The target is a Streptomyces protein of the MoaD/ThiS family, and the sequence used here may be just one domain of it.

Target sequence: MPKPVTFTITIKLLRQDGPPVDVDDVVQELTNELENFELYVEDGERDTETHLVNDGVVVARDQKAPARM

Starting minibinder, 94 residues: SNKMKIIIYVKEEDGVLTITVKIIYENDDKTFKSTASATEVLEAATQLFAYLGIRRRNLKIEEISVSIEIDDDDDDEDDEDRLPVLYMRRKDRA

Predicted structure:
Amino acid sequence: MPKPVTFTITIKLLRQDGPPVDVDDVVQELTNELENFELYVEDGERDTETHLVNDGVVVARDQKAPARM
Amino acid sequence: SNKMKIIIYVKEEDGVLTITVKIIYENDDKTFKSTASATEVLEAATQLFAYLGIRRRNLKIEEISVSIEIDDDDDDEDDEDRLPVLYMRRKDRA
Repeated sequence: MPKPVTFTITIKLLRQDGPPVDVDDVVQELTNELENFELYVEDGERDTETHLVNDGVVVARDQKAPARM
Repeated sequence: SNKMKIIIYVKEEDGVLTITVKIIYENDDKTFKSTASATEVLEAATQLFAYLGIRRRNLKIEEISVSIEIDDDDDDEDDEDRLPVLYMRRKDRA
């Protein structure tokens, strides 16, 4: 039975001196960079790598603590 | 299949930009290799985000954390030390 596996990577970026950060621009750059990377997971049984094919990117820009309205 | 989905959550508060990247795939018949550590997964994430830091010199990486979730909770009693290893490699560009 297939098991969904989720890698969650959280990064905090601090704004340094300079212009304000345009969040939409940062998200666009991140999305573009993900297309420039190939992702692999190791096959532990054979000590080989399995290439993960990108099936889509979804962006949830304003992820804050949920507020039930 | 070897397909993955990527979900990016972005939150901005008071000059801190928090980006959460979830990479979701189905592990069909693969066993996890126990030779990798959280450091190797963190290093892959660092490569992804280092490009942002180069292009955005007004952003500094303050913290990176990595977690791994397998949908079948507590099903890894025999494999507590075994974690999947995610590698990220830049595409070869001539």

The site is broad, covering the target's strands from Lys3 to Arg15, Phe37 to Glu42 and Glu49 to Arg61, and its helix from Val23 to Asn36. The binder meets it with four strands, a helix and connecting loops. Every structure and binding outcome here is computed, and none is measured.

In each trial, a script swaps binder residues in the best design so far, called the reference. The starting design is the first reference.

## Trial 1: positions 37 and 71

The swaps are Ser37 to Ile and Asp71 to Glu, both in loops. Ser37 has no lasting target contact, while Asp71 rests against target Pro4 and forms a backbone hydrogen bond with it.

Predicted affinity matches the reference, which stays. Ile37 remains out of contact and Glu71 does what aspartate did, so the longer acid seems to add little.

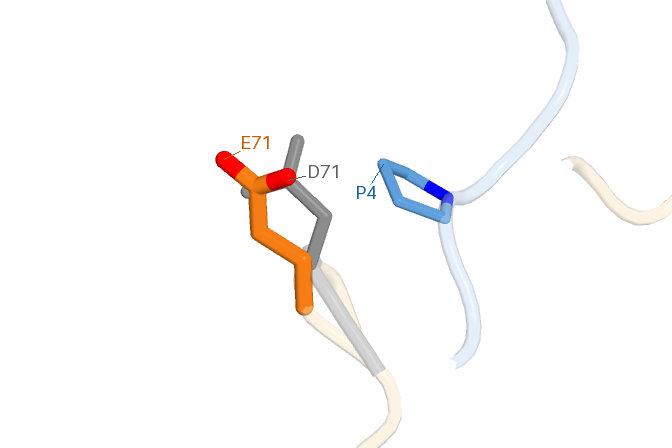
Asp71 to Glu beside target Pro4, with the old side chain gray, the new one orange and target residues blue. These views use one predicted model apiece and draw its polar contacts as dashes; the text goes by what most predictions agree on, which may be fewer bonds.

## Trial 2: positions 21, 41 and 57

This trial combines Val21 to Ile, Val41 to Glu and Arg57 to Phe. Val21, in the second strand, pairs its backbone with target Ile9. Helical Val41 grazes target Phe7, and loop residue Arg57 has no stable contact.

The variant looks like a far better binder in the prediction and becomes the reference. Ile21 keeps the pairing, Glu41 has no steady contact, and Phe57 settles against target Val21, Asp25, Val26 and Glu29. A ring covering two valines and the carbon stems of two acids is a plausible source of the gain, though no swap is tested alone.

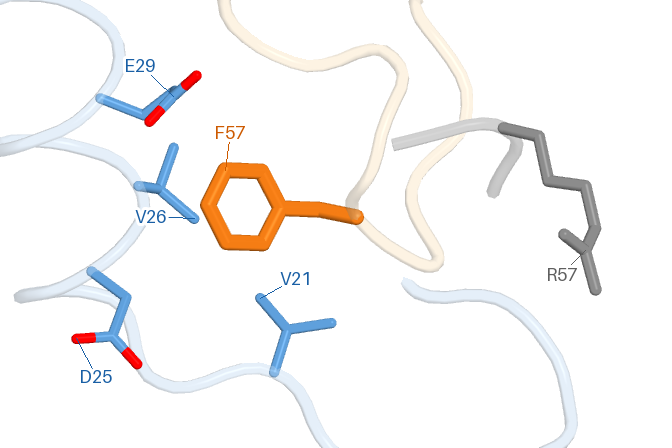
Arg57 to Phe near target Val21, Asp25, Val26 and Glu29, with the old binder overlaid on the new pose.

## Trial 3: positions 49 and 67

Phe49 to Ile accompanies Ser67 to Leu. From the binder's helix, Phe49 touches target Ile9, Leu30, Glu33, Leu34 and Phe37. Ser67, in the third strand, pairs with target Thr8.

With these in place, the binder is expected to bind worse, so neither is kept. Leu67 preserves the pairing, but Ile49 no longer reaches target Ile9 or Leu30. The smaller side chain may underfill this hydrophobic patch.

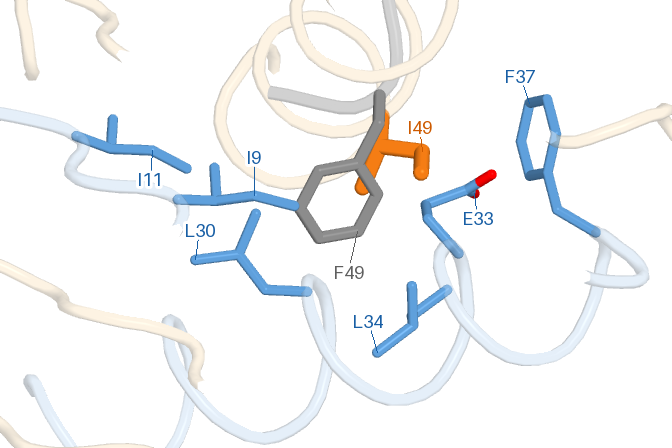
Phe49 to Ile among target Ile9, Leu30, Glu33, Leu34 and Phe37.

## Trial 4: positions 58, 59 and 88

The swaps are Asn58 to His, Leu59 to Tyr and Met88 to Tyr. Asn58 hydrogen-bonds to the target backbone at Gln16, Asp17 and Pro19. Leu59 lies against target Arg15, Val21 and Val26, and Met88 against target Phe37 and Leu39.

When they enter the reference, modelled binding declines, and they are dropped. His58 retains only the backbone pairing with Gln16, and Tyr88 loses steady contact. Tyr59 adds target Leu13, Leu14 and a hydrogen bond to Val21, but leaves Val26. The losses probably outweigh these additions.

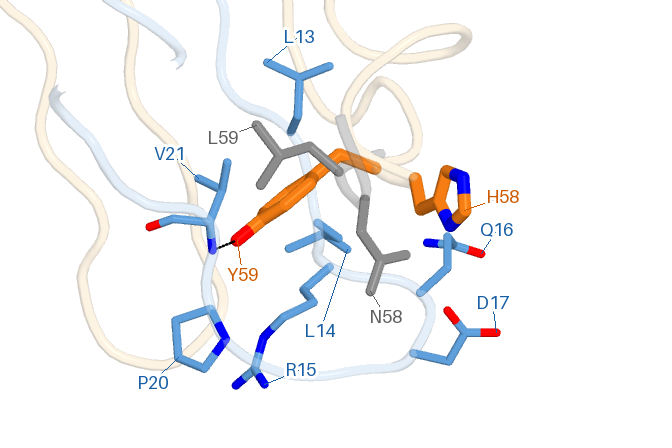
Leu59 to Tyr and Asn58 to His near target Leu13, Arg15, Gln16, Asp17 and Val21.

## Trial 5: positions 22 and 59

Here the swaps are Lys22 to Ile and Leu59 to Phe. Lys22 lies across target Thr6 and Thr8, while Leu59 again starts against target Arg15, Val21 and Val26.

Computed binding drops, and the reference stands. Ile22 only brushes the threonines. Phe59 keeps leucine's partners and adds target Leu13 and Leu14, so more contact need not mean a better fit. Both rings tried at 59 may be too bulky, although each comes with other losses.

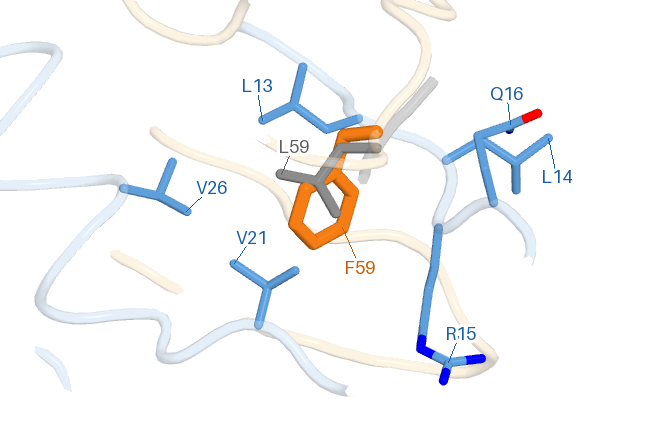
Leu59 to Phe near target Leu13, Leu14, Arg15, Val21 and Val26.

## Trial 6: positions 8 and 61

Ile8 to Gln comes with Ile61 to Leu. In the first strand, Ile8 touches target Val27 and Val57 and pairs with Val58 and Ala60. Ile61 touches target Leu13.

The variant's predicted grip is looser than before, so it is set aside. Leu61 keeps its contact. Gln8 holds the pairing, hydrogen-bonds to target Thr31 and touches Val59, but leaves Val27 and Val57. A polar amide is probably a poor substitute for hydrocarbon among these valines.

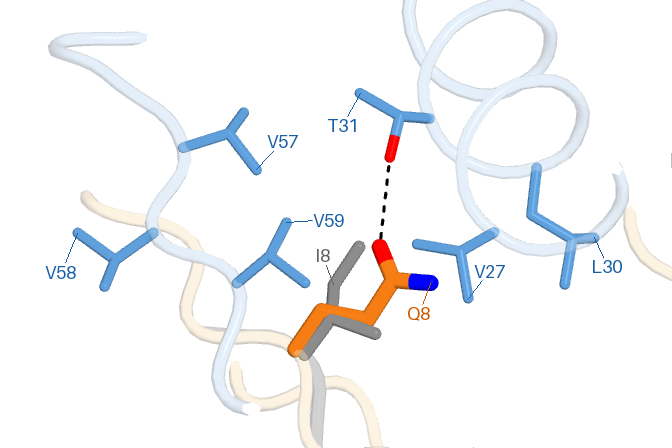
Ile8 to Gln near target Val27, Thr31, Val57 and Val59.

## Trial 7: positions 3 and 9

Both swaps, Lys3 to Pro and Tyr9 to Thr, fall in the first strand. Lys3 leans on target Asp55, and Tyr9 on target Ala60.

Predicted affinity increases, and this variant becomes the reference. Pro3 still touches Asp55, while Thr9 scarcely reaches Ala60. Nearby, binder Asn2 gains a backbone bond to target His51 and contact with Leu52, and binder Ile6 meets target Asn54. Proline may steady the start of the strand, or threonine may favor its extended shape; the trial cannot separate them.

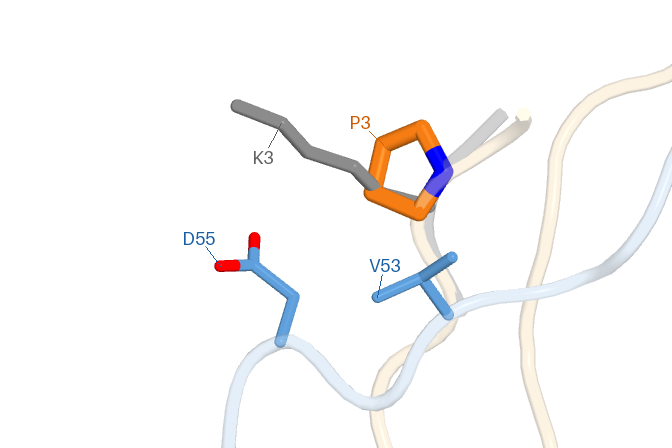
Lys3 to Pro beside target Val53 and Asp55.

## Trial 8: positions 62 and 90

The swaps are Glu62 to Met and Arg90 to Val. Glu62, in the third strand, pairs with target Lys12 and touches Lys12 and Leu14. Arg90, in the fourth, rests on target Phe37.

The variant looks like a worse binder in the model and is discarded. Both positions keep their partners, and Met62 adds target Leu13. Their neighbors fare less well: binder Glu63 loses its salt bridge to target Lys12, and binder Arg89 its hydrogen bond to target Tyr40. Whether these indirect losses cause the decline is unclear.

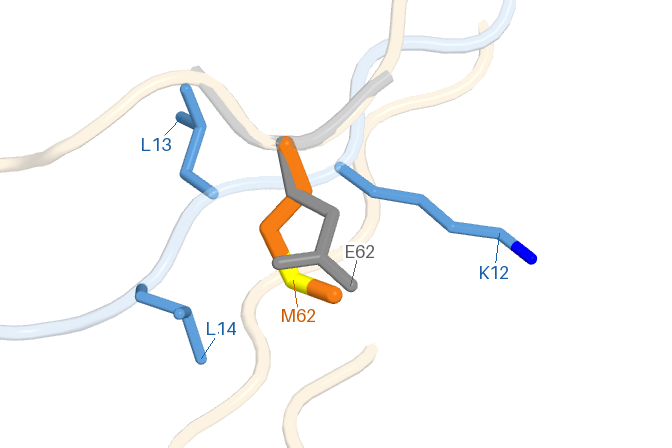
Glu62 to Met beside target Lys12, Leu13 and Leu14.

## Trial 9: positions 17 and 53

Leu17 to Pro is joined by Gly53 to Leu. Leu17, in the second strand, pairs with target Leu13 and touches Leu13 and Val23. Gly53 sits in the helix, just skimming target Glu29, Leu30 and Glu33.

This binder is expected to bind far worse, and the reference is retained. Pro17 keeps Leu13 but loses Val23, while Leu53 reaches target Ile11 and Leu30. Proline lacks a backbone NH and may strain the strand, and leucine may crowd a space that suits glycine.

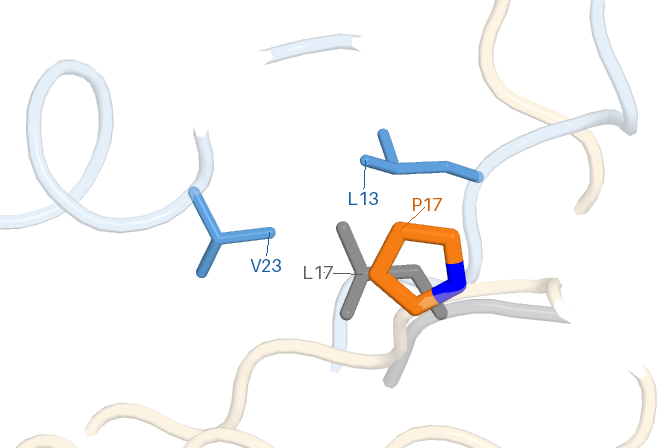
Leu17 to Pro beside target Leu13 and Val23.

## Trial 10: positions 69 and 93

This trial makes Glu69 to Met and Arg93 to Tyr. Glu69 pairs its backbone with target Thr6, and Arg93, in the tail, has no persistent contact.

Modelled binding holds steady, leaving the reference unchanged. Met69 makes the same pairing and Tyr93 stays free, so neither side chain appears to matter much to the interface.

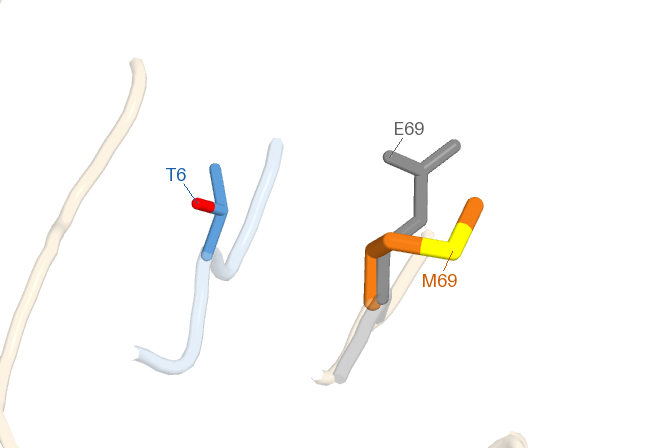
Glu69 to Met beside target Thr6.

## Trial 11: positions 67 and 87

The swaps are Ser67 to Thr and Tyr87 to Thr. Ser67 pairs with target Thr8. Tyr87, in the fourth strand, pairs with target Tyr40, lies against Tyr40 and Glu42, and hydrogen-bonds to Glu42.

Computed binding falls, so neither swap is carried forward. Both backbone pairings survive, but Thr87 loses the side-chain contacts. Threonine is probably too short to replace a ring that covers target Tyr40 while offering a hydroxyl to Glu42.

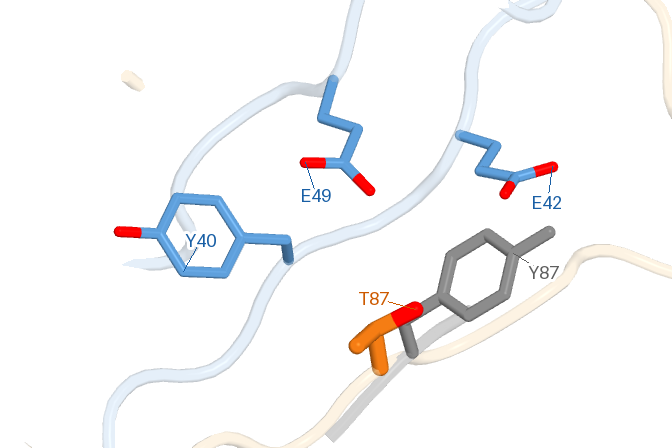
Tyr87 to Thr near target Tyr40, Glu42 and Glu49.

## Trial 12: positions 26, 88 and 91

Glu26 to Asp, Met88 to Phe and Lys91 to Arg are made together. Glu26 touches target Pro2, and Met88 touches target Phe37 and Leu39. Loop residue Lys91 bonds to the target backbone at Glu35 and Asn36 and lies along Asn36, Phe37 and Glu38.

The predicted grip is far looser than before, and the variant is dropped. Asp26 keeps Pro2, and Arg91 keeps its hydrogen bonds but rests only on Glu38. Phe88 adds target Ile9 and Leu34, while binder Phe49 loses target Ile9. As with the earlier tyrosine, a rigid ring may fit position 88 less well than flexible methionine.

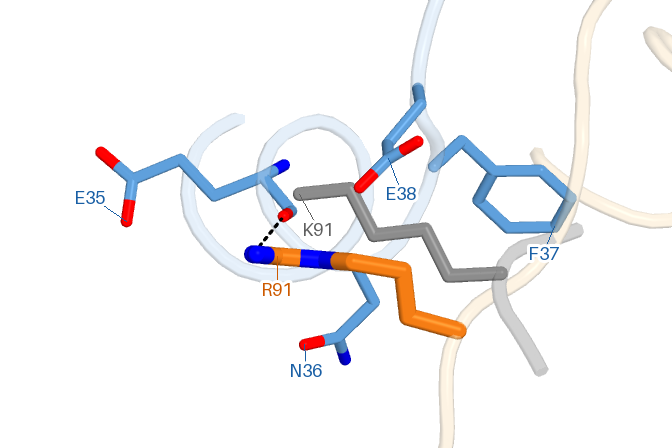
Lys91 to Arg beside target Glu35, Asn36, Phe37 and Glu38.

## Trial 13: positions 6, 32 and 87

The swaps are Ile6 to Arg, Phe32 to Glu and Tyr87 to Thr. Ile6 touches target Asn54 and Val57 and pairs with Gly56 and Val58. Loop residue Phe32 grazes target Val5, and Tyr87 engages target Tyr40 and Glu42.

Predicted affinity decreases sharply, so the reference stays. Arg6 loses Gly56 and Val57, Glu32 has no steady contact, and Thr87 again loses Glu42. Binder Asn2 also lets go of target His51, Leu52 and Val53, suggesting that a charge at position 6 may unsettle the first strand.

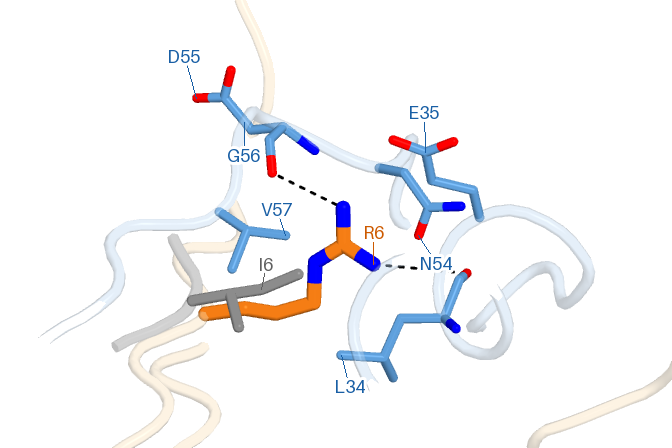
Ile6 to Arg near target Leu34, Asn54, Gly56 and Val57.

## Trial 14: positions 12, 62 and 85

This trial combines Glu12 to Asp, Glu62 to Arg and Val85 to Leu. Glu12 forms a salt bridge with target Arg15, Glu62 sits against target Lys12 and Leu14, and Val85 pairs with target Glu42.

The variant looks like a far worse binder in the prediction and is not kept. Yet all these contacts persist, and Leu85 adds side-chain contact with Glu42. The contacts do not explain the result.

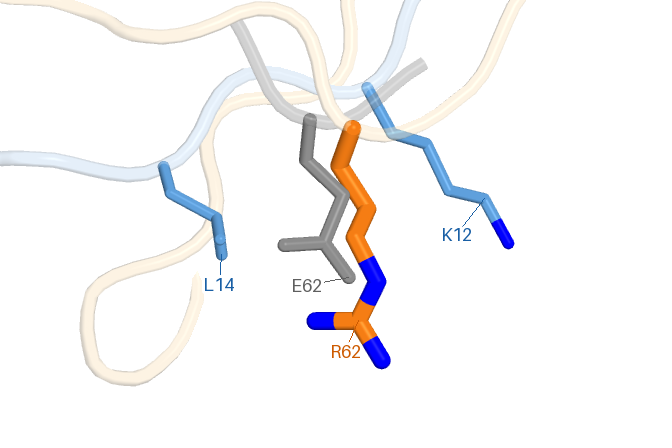
Glu62 to Arg beside target Lys12 and Leu14.

## Trial 15: positions 2 and 56

Asn2 to Met is paired with Arg56 to Ala. Asn2 makes backbone bonds with target His51 and Val53 and touches Leu52. Arg56, in the loop after the helix, forms a salt bridge with target Glu29.

With these swaps, the binder is expected to bind less well, and the reference stands. Met2 keeps the backbone bonds and trades Leu52 for Thr50. Ala56 has neither the reach nor the charge to engage Glu29, which is a likely cost.

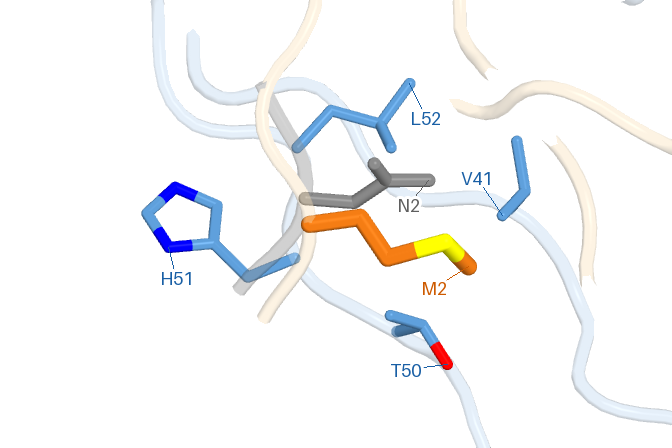
Asn2 to Met near target Thr50, His51 and Leu52.

## Trial 16: positions 10, 21 and 29

The swaps are Val10 to Ile, Ile21 to Leu and Asp29 to Ile. Val10 touches target Val23 and Arg61 and pairs with Ala60 and Asp62. Ile21 pairs with target Ile9, and loop residue Asp29 has no lasting contact.

Modelled binding declines, and the swaps are discarded. The pairings hold, Ile10 trades Arg61 for Val27, and Ile29 meets target Asp43. No clear cause emerges, though leucine favors strands less than isoleucine does.

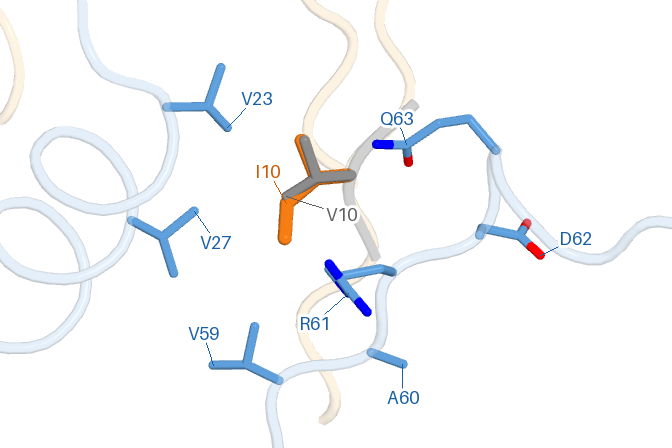
Val10 to Ile near target Val23, Val27, Ala60, Arg61 and Asp62.

## Trial 17: positions 32, 50 and 91

Phe32 to Tyr, Ala50 to Gly and Lys91 to Pro come together. Phe32 skims target Val5, helical Ala50 touches target Ile11, and Lys91 engages the target from Glu35 to Glu38.

Computed binding drops steeply, leaving the reference in place. Tyr32 only brushes target Val41, Gly50 loses Ile11, and Pro91 loses lysine's hydrogen bonds and most of its packing. Glycine may also weaken the helix, so the damage could have several sources.

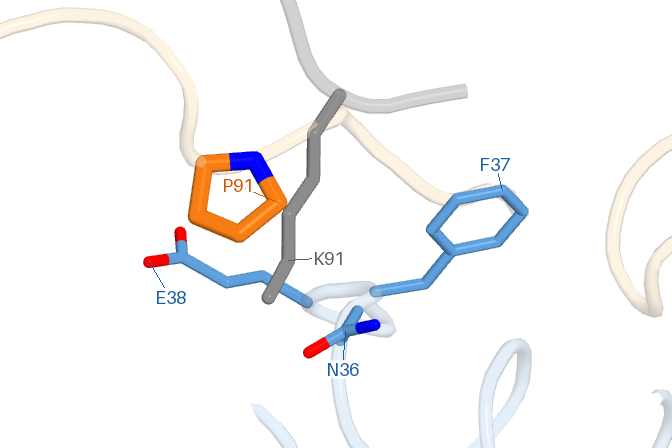
Lys91 to Pro near target Asn36, Phe37 and Glu38, with the old binder overlaid on the new pose.

## Trial 18: positions 26 and 62

The swaps are Glu26 to Gln and Glu62 to Arg. Glu26 touches target Pro2, while Glu62 pairs with target Lys12 and touches Lys12 and Leu14.

The predicted grip is about as tight as before, and the reference stays. Gln26 shifts to target Pro4, and Arg62 keeps glutamate's contacts. Binder Glu63 loses its salt bridge to target Lys12 without apparent cost. Arg62 alone is therefore unlikely to explain trial 14, and that lost bridge is a weak explanation for trial 8.

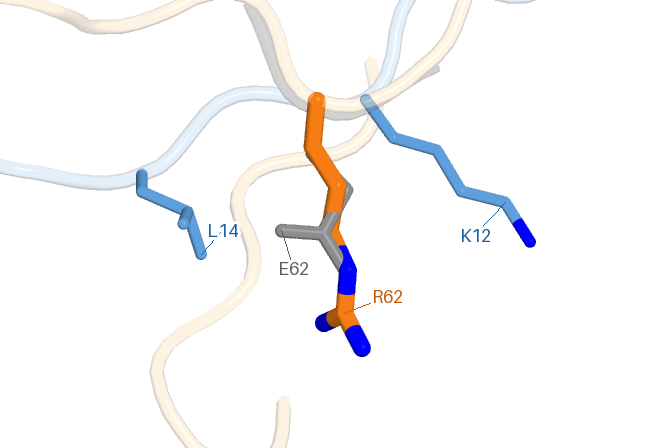
Glu62 to Arg next to target Lys12 and Leu14.

## Trial 19: positions 21 and 60

This trial makes Ile21 to Glu and Lys60 to Glu. Ile21 pairs with target Ile9. Lys60, in the third strand, pairs with target Leu14 and touches Gln16.

Predicted affinity decreases greatly, and neither swap is kept. Both pairings remain, and Glu60 even hydrogen-bonds to Gln16, but binder Met4 and Ile6 lose packing against the target. An acid at position 21, on a strand running along hydrophobic target residues, may disturb the wider fit. Added negative charge may also suit this acidic target poorly.

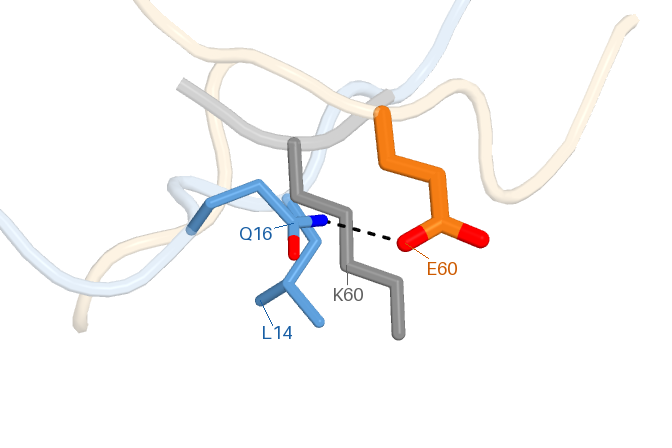
Lys60 to Glu beside target Leu14 and Gln16.

## What the target asks of a binder

The best design is the trial 7 variant, carrying Lys3 to Pro, Tyr9 to Thr, Val21 to Ile, Val41 to Glu and Arg57 to Phe. It is predicted to bind far better than the start, with a confidently modelled interface.

Final sequence: SNPMKIIITVKEEDGVLTITIKIIYENDDKTFKSTASATEELEAATQLFAYLGIRRFNLKIEEISVSIEIDDDDDDEDDEDRLPVLYMRRKDRA

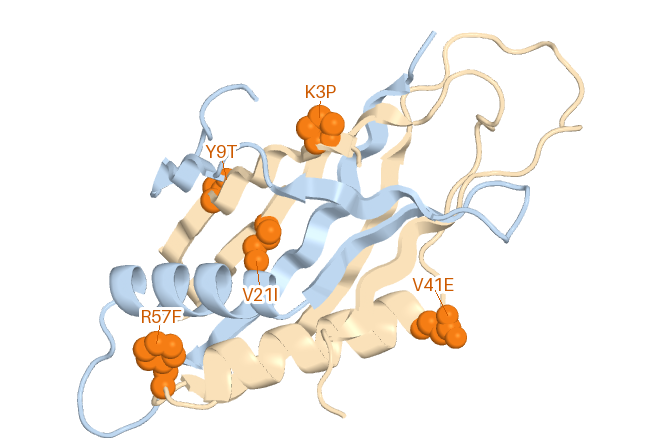
The whole final complex, with the target pale blue, the binder pale orange and side chains that differ from the start as orange spheres.

The predictions favor backbone pairing along the target's strands, supported by well-fitted hydrophobic side chains. Since swaps always come in groups, each preference is an inference. On the binder, they favor aliphatic residues at 6, 8, 17, 21 and 59, flexible methionine at 88, and small residues at 50 and 53. Aromatic rings suit position 49 against target Leu30 and Phe37, position 57 against target Val21 and Val26, and position 87 against target Tyr40 and Glu42. Useful polar contacts appear to come from binder Arg56 to target Glu29, and from binder Asn58 and Lys91 to the target's backbone. Pro3 and Thr9 are favored as a pair.

Binder positions 37, 69, 71 and 93 seem tolerant. The predictions argue against polar or charged side chains at 6, 8 and 21, proline at 17 or 91, rings at 59 or 88, and shortening the side chains at 49, 56 or 87.